# Shaping a nanobody against mitochondrial elongation factor Ts

How can a binder cover exposed nonpolar side chains while also accommodating the acids and bases around them? This site on mitochondrial elongation factor Ts (tsfm) from Dictyostelium discoideum poses that problem: its helices and loops mix phenylalanine, leucine and isoleucine with arginine, lysine, aspartate and glutamate.

Target sequence: PTELVVQLRKKTQSPVQECKKALQASNNDMDGAIKWLLEKGKATAEKLKSRVSAEGIISVLVDSGSGKAVILEMNSETDFVSRGDIFRNLARDISKATLSNPISGGKLAENGILELDPTQVENIYPIKINITNEDGVAEEMTIKDSIVRIVSKLRENIVIRRASFIQPLNNNNNNSKSYISSYAHDSTSEKKDVGRLGSIVQFEYQGDCNNMNSLKEFANQLAIHIVSNSPSVVTVNDIPSSVLEECKNNNKNPESLYDDMVLYEQSYMYSPDHSVKQYLEILSEKLGIKNLSVKTFRRYAIGETAERV

Starting nanobody (VHH): QLQLVESGGGLVQAGGSMRLSCAASGSFKEYVMGWHRQAPGKQRELVARIWSGSVDYDDSVKGRFTISRDNTKNTVYLQMNSLKVEDTAVYYCAAGEYHGWNSGWEYDYWGQGTQVTVSS

A model of the two together, with the target as the first chain:
């Protein structure tokens, strides 16, 4: 019947002909028709799964109240889809849900980072999110099903490529305080939580900061510095031994790696006469705090780790 | 179901500007909206499209044309600047489901078209 088709289309955002087929297959049972559309969407997603998805967005989200943050890469086949608000809003909803739920089967890293590589991102898919439809009605579904719905409508492969999570500090006998900043870069948008490049940065310090606005400004600027300068480690001591060995085997001075890899050794973008390490020391003294340091960071760029499936 | 009505076409001198409008009879925010054109003796071609804030342009109009939309007025616009004689065509507004780059576009609803003529 026409009324049921209109209702199903509003609720599922599916094409009229598919809504008609779903109701016919389900004897006009609305819940059965919704299930039918989801199963058809899964079949479509399976057919599209092998396509290369090298476009996308980086989503960053910080929950200052819980001391958590996430950086997430979600890919599409075309930048037309990845620039769309539906795609971007889904990535933001996924990021929010992953902060609100423990990632099952995972082990927290010692520095408060949990990383999910392409083989582990499936741990995210069972998490449920609330999607608000066009009528303002919330609908609960898994992250997997929300992606399948969009894939079936757009006929493009969409994947969560990777994610990294900062977890709360667990330091009962250390009076350390933490602050987390993030940055997402998109040359076509002023949105600050999605972009083509992104970073999250966790800071640690002791004492009472005498000017939190200045600390926040610096933290935001360092997140931008990380996106721009592409460091891979915080300190020289963090350089992997395998990288140092390769450098020696090629008869190169390890110090040649510092400006490219080591955050603390890079010239600070907003005060180029100082290294990042030097500037942290200057800022600690100015703010009346001790040992302002970067505990961890992550930087993502679209497609830098994409693999064909 | 969705009805589309174009307006704003006419005669303009080369180098000039013109804005086309496409009014929809209802909400179109879930649709891919596109402007197509058909020049004399040529096939109809996509000029610009918009979905969920994302836009694409044909290479021949990049930097000169801008597609936008106003969801409160259910209207899609095509701002055409630096017009060339080669832009002379009937311009059609279309709406449909986006089927990805491999499947091409499938537009279910079309306007009647508006003539744009660019004189030298």

All structures and binding effects described here come from computational prediction, not from experiments. Residues are numbered sequentially along each chain rather than by an antibody scheme. Each variant is made from, and compared with, the best design so far, called the reference.

## 1. Y98->V

Problem: What does Y98->V do in the binder's CDR3 loop?

Solution: It is expected to reduce affinity. Y98 rests against target F80, V81, L154 and E156 and hydrogen-bonds to E156. With valine, the binder has no reliable placement, probably because this short side chain cannot span the patch. Y98 stays.

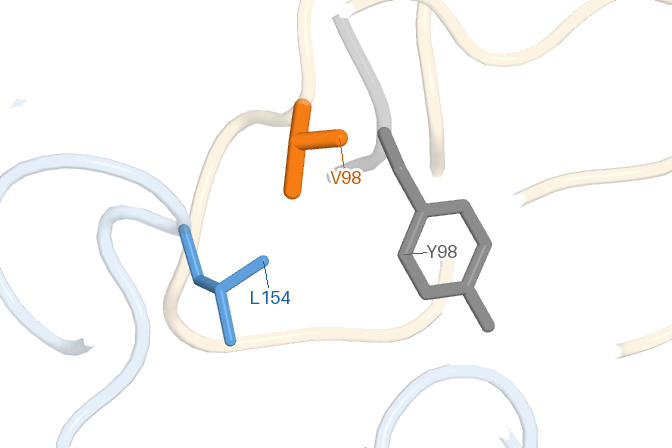
Y98->V near target L154, with the old side chain gray, the new one orange and the target blue. Dashes in these pictures mark polar contacts in a single prediction; some don't hold up in repeat predictions, and the text doesn't count them.

## 2. Y98->K

Problem: How does a longer, charged side chain fare there, in Y98->K?

Solution: This mutation is also expected to reduce affinity, and the binding geometry becomes uncertain. Lysine offers length but, like valine, lacks a flat ring to lay against target F80 and L154, which may explain both results. The starting design remains the reference.

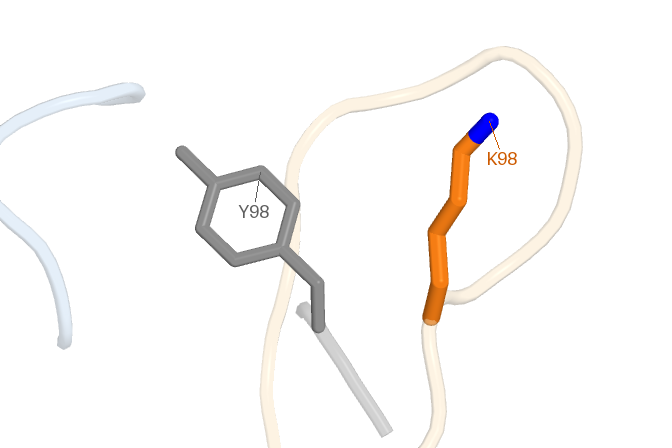
Y98->K, with no target residue near enough to be drawn.

## 3. W101->Y

Problem: What follows from exchanging aromatic rings in CDR3 with W101->Y?

Solution: The exchange is expected to enhance affinity. W101 touches target T78 and hydrogen-bonds to E77. Tyrosine gives up that bond, keeps T78, reaches target F80 and bonds through its backbone to target E156. Elsewhere, binder W51 loses contact with target G84. The smaller ring seems to fit better beside F80, and this variant becomes the reference.

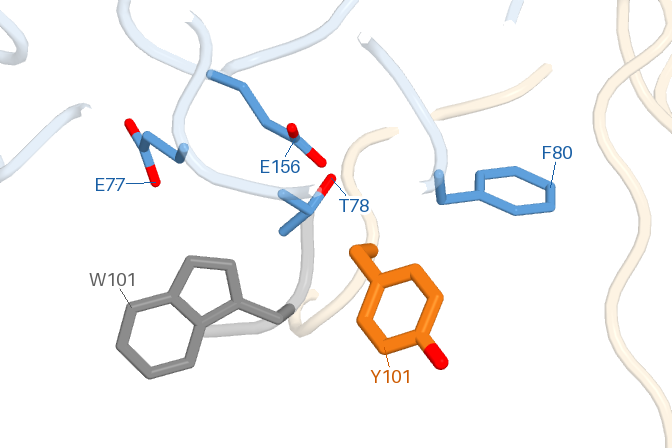
W101->Y with target E77, T78, F80 and E156.

## 4. E97->K

Problem: E97->K reverses a charge in CDR3. What is the effect?

Solution: A large reduction in affinity is expected. E97 forms a salt bridge with target R9, lies against P15 and hydrogen-bonds to the backbone of V16. The lysine variant cannot be positioned with confidence, plausibly because its positive charge repels the arginine. E97 is kept.

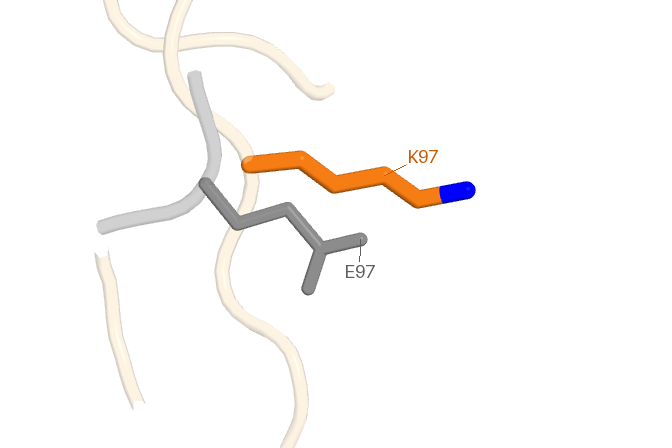
E97->K, shown without target residues because none lies close enough.

## 5. E30->L

Problem: What happens when E30->L makes a CDR1 position nonpolar?

Solution: It is expected to reduce affinity sharply. In the reference, E30 pairs with target K153, although it also sits near the like-charged target E134. Leucine yields no dependable model of the complex. Losing the salt bridge likely costs more than relieving the repulsion returns, and the reference keeps E30.

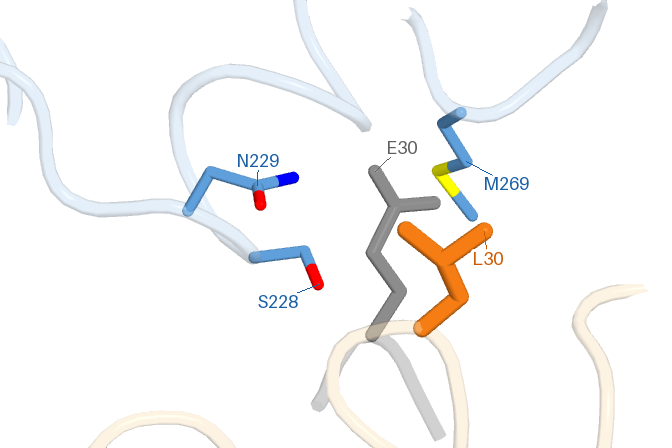
E30->L with target S228, N229 and M269.

## 6. K29->H

Problem: How does the neighboring CDR1 mutation K29->H compare?

Solution: Predicted affinity is essentially unchanged. K29 hydrogen-bonds to the backbone of target E134, whereas histidine only grazes E134 and D135. In CDR3, binder Y98 gains contact with target E156, binder H99 bonds to target R155, and binder S103 meets target P15. Meanwhile, binder E97 lets go of target R9 and P15. These shifts may offset one another, and the mutation is not carried forward.

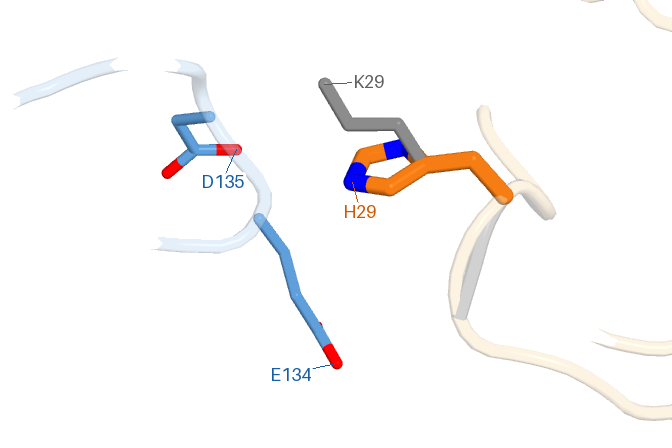
K29->H with target E134 and D135.

## 7. G53->H

Problem: What comes of adding a side chain in CDR2 with G53->H?

Solution: The addition is expected to reduce affinity greatly. G53 only brushes target R83 and D85, and the histidine variant has no trustworthy placement. Such light contacts do not explain the loss. Glycine may permit a tight turn or a close approach that histidine prevents. G53 stays.

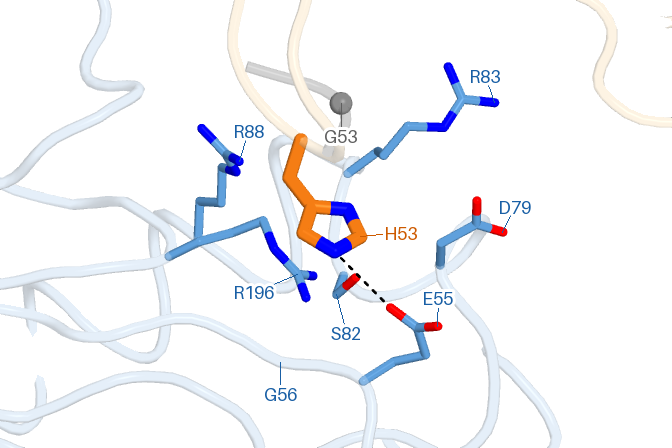
G53->H with target residues including D79, S82, R83 and R88.

## 8. S27->T + K29->S

Problem: What do the CDR1 mutations S27->T + K29->S do together?

Solution: The pair is expected to enhance affinity slightly. Position 27 has no persistent contact with the target before or after, and serine at 29 gives up lysine's hydrogen bond to the backbone of target E134. The contacts do not account for the gain, and neither mutation can be credited alone. Both enter the reference.

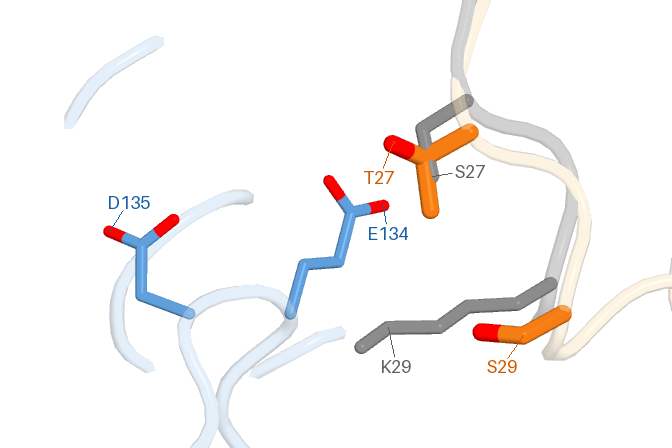
S27->T + K29->S with target E134 and D135.

## 9. S52->N

Problem: How does CDR2 respond when S52->N replaces a hydroxyl with an amide?

Solution: Enhanced affinity is expected. S52 sits against target G84 and I86 and hydrogen-bonds to the backbone of D85 and I86. Asparagine preserves all of this and also packs against D85, so fuller coverage of this helical segment may be the benefit. The gain comes even though binder W51 loses target I86, and binder Y98 loses target V81 and its bond to E156. This variant is the new reference.

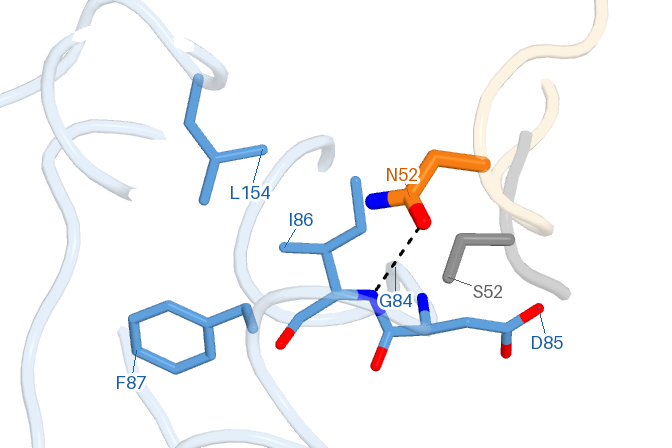
S52->N with target G84, D85, I86, F87 and L154.

## 10. Y101->L

Problem: What does an aliphatic side chain do in CDR3, in Y101->L?

Solution: It is expected to reduce affinity markedly. Y101 lies against target T78 and F80, while leucine leaves the binder's position unresolved. Since tryptophan and tyrosine both make defined contacts here, the position appears to need an aromatic ring beyond mere hydrophobicity. Y101 is retained.

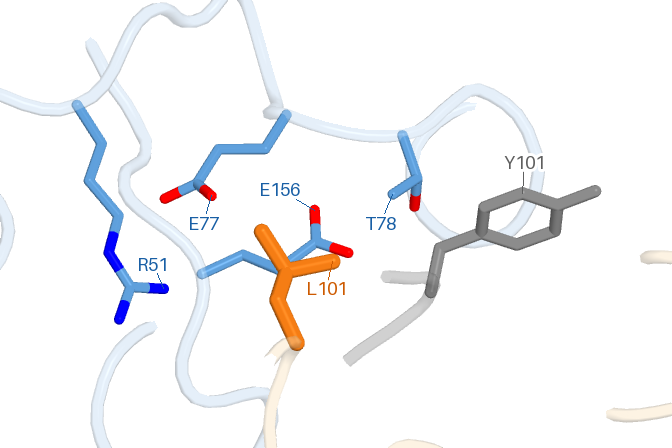
Y101->L with target R51, E77, T78 and E156.

## 11. W51->Y

Problem: What is the effect of a smaller ring in CDR2, with W51->Y?

Solution: Little change in affinity is expected. Tyrosine covers target F80 and L154, as tryptophan does, which suggests that either ring serves. Binder S29 gains a hydrogen bond to target E134, and binder E30 loses its packing against target R9. The reference keeps W51.

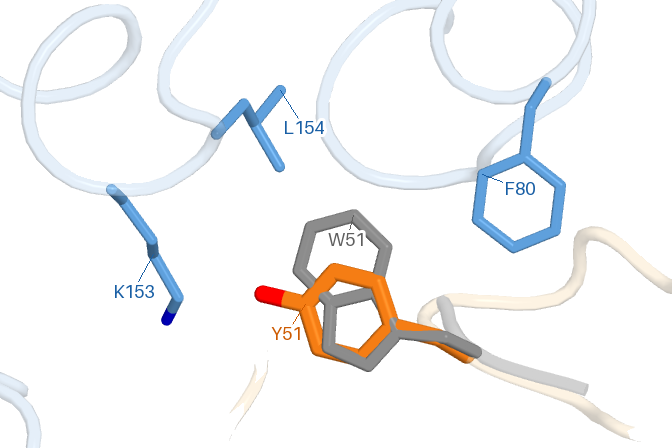
W51->Y with target F80, K153 and L154.

## 12. W51->L

Problem: How does W51->L fare at the same position?

Solution: Here the expectation is a steep reduction in affinity. Where tryptophan rests on target F80 and L154, leucine gives no convincing bound arrangement. Given that tyrosine is tolerated, the missing feature is probably a broad, flat face. W51 stays.

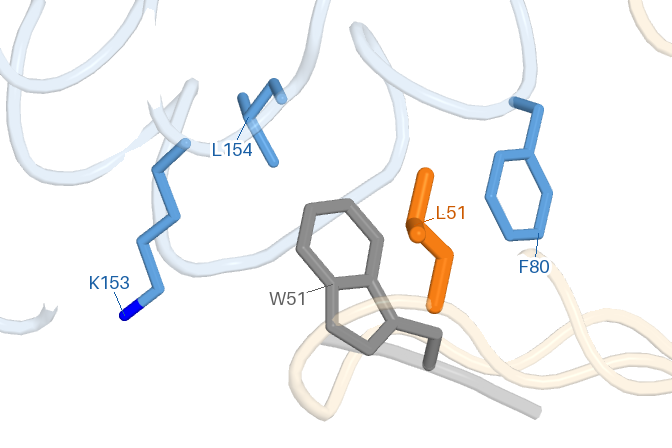
W51->L with target F80, K153 and L154.

## 13. W51->F

Problem: What about W51->F, a ring with no polar group?

Solution: Affinity is expected to stay about level. Phenylalanine keeps target F80 but not L154. Binder E30 trades packing against target R9 for V16, and binder N52 loses a hydrogen bond to the backbone of target D85. Across this position's variants, a ring against F80 seems to matter more than which ring it is. The reference is unchanged.

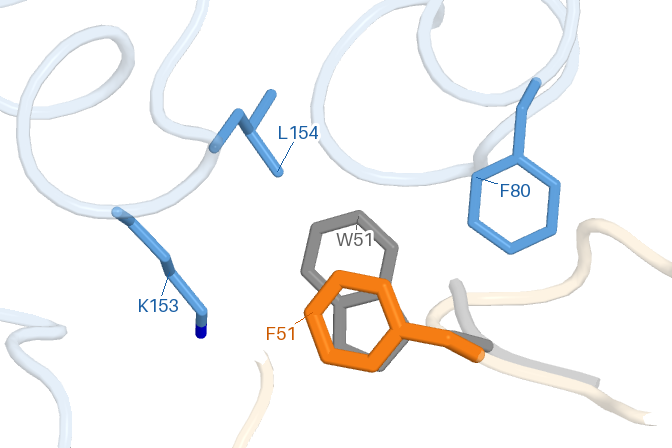
W51->F with target F80, K153 and L154.

## 14. G100->W

Problem: What happens when G100->W adds another aromatic residue to CDR3?

Solution: The mutation is expected to reduce affinity severely. G100 makes only glancing contact with target L154 and R155, and with tryptophan the complex cannot be modelled reliably. The bulk may crowd the interface or distort the loop between binder Y98 and Y101. G100 is kept.

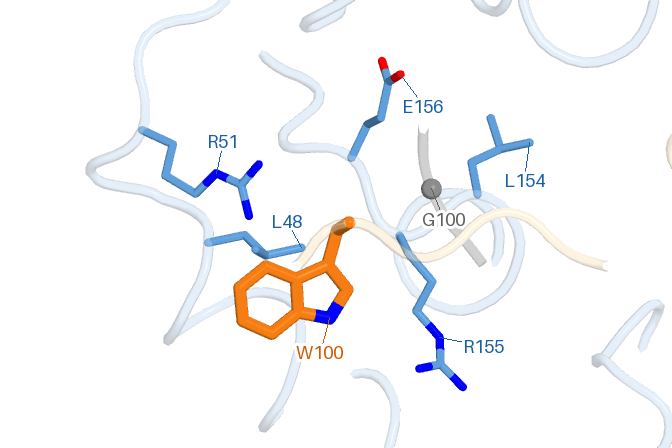
G100->W with target L48, R51, L154, R155 and E156.

## The resulting design and what the target favors

The best design is variant 9, which carries S27->T + K29->S + S52->N + W101->Y. Together these mutations are expected to enhance affinity greatly over the start, though the predicted interface is only moderately confident.

Final sequence: QLQLVESGGGLVQAGGSMRLSCAASGTFSEYVMGWHRQAPGKQRELVARIWNGSVDYDDSVKGRFTISRDNTKNTVYLQMNSLKVEDTAVYYCAAGEYHGYNSGWEYDYWGQGTQVTVSS

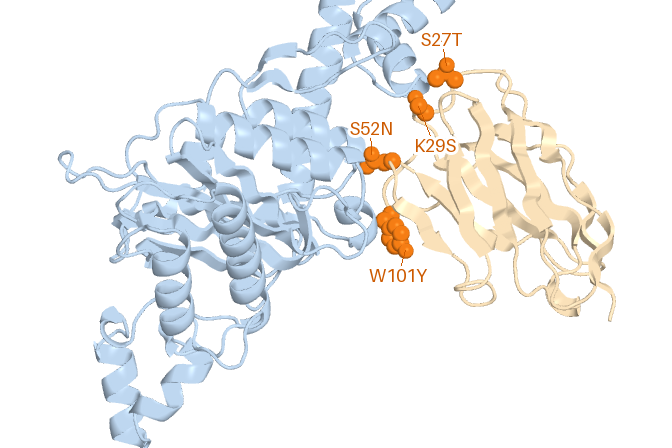
The whole final complex, with the target pale blue, the binder pale orange and side chains that differ from the start as orange spheres.

The predictions favor aromatic rings gathered around target F80. Binder W51 and Y98 also cover target L154, binder Y101 extends to target T78, and the untested binder W105 adds to the cluster. Tyrosine is the best residue tried at 98 and 101, while position 51 accepts tryptophan, tyrosine or phenylalanine.

Around that core, they favor polar partners. Asparagine at binder position 52 fits the target's G84 to I86 segment, and binder S54, V55 and D56, which are not varied, engage target R83. Glutamates at binder positions 30 and 97 meet basic residues. Their partners shift between models and are target R9 and R155, respectively, in the final design. Binder positions 27 and 29 appear more forgiving.

The predictions argue against replacing the rings at 51, 98 or 101 with nonaromatic side chains, removing the charge at 30, reversing it at 97, or putting bulky residues in place of the binder's G53 and G100.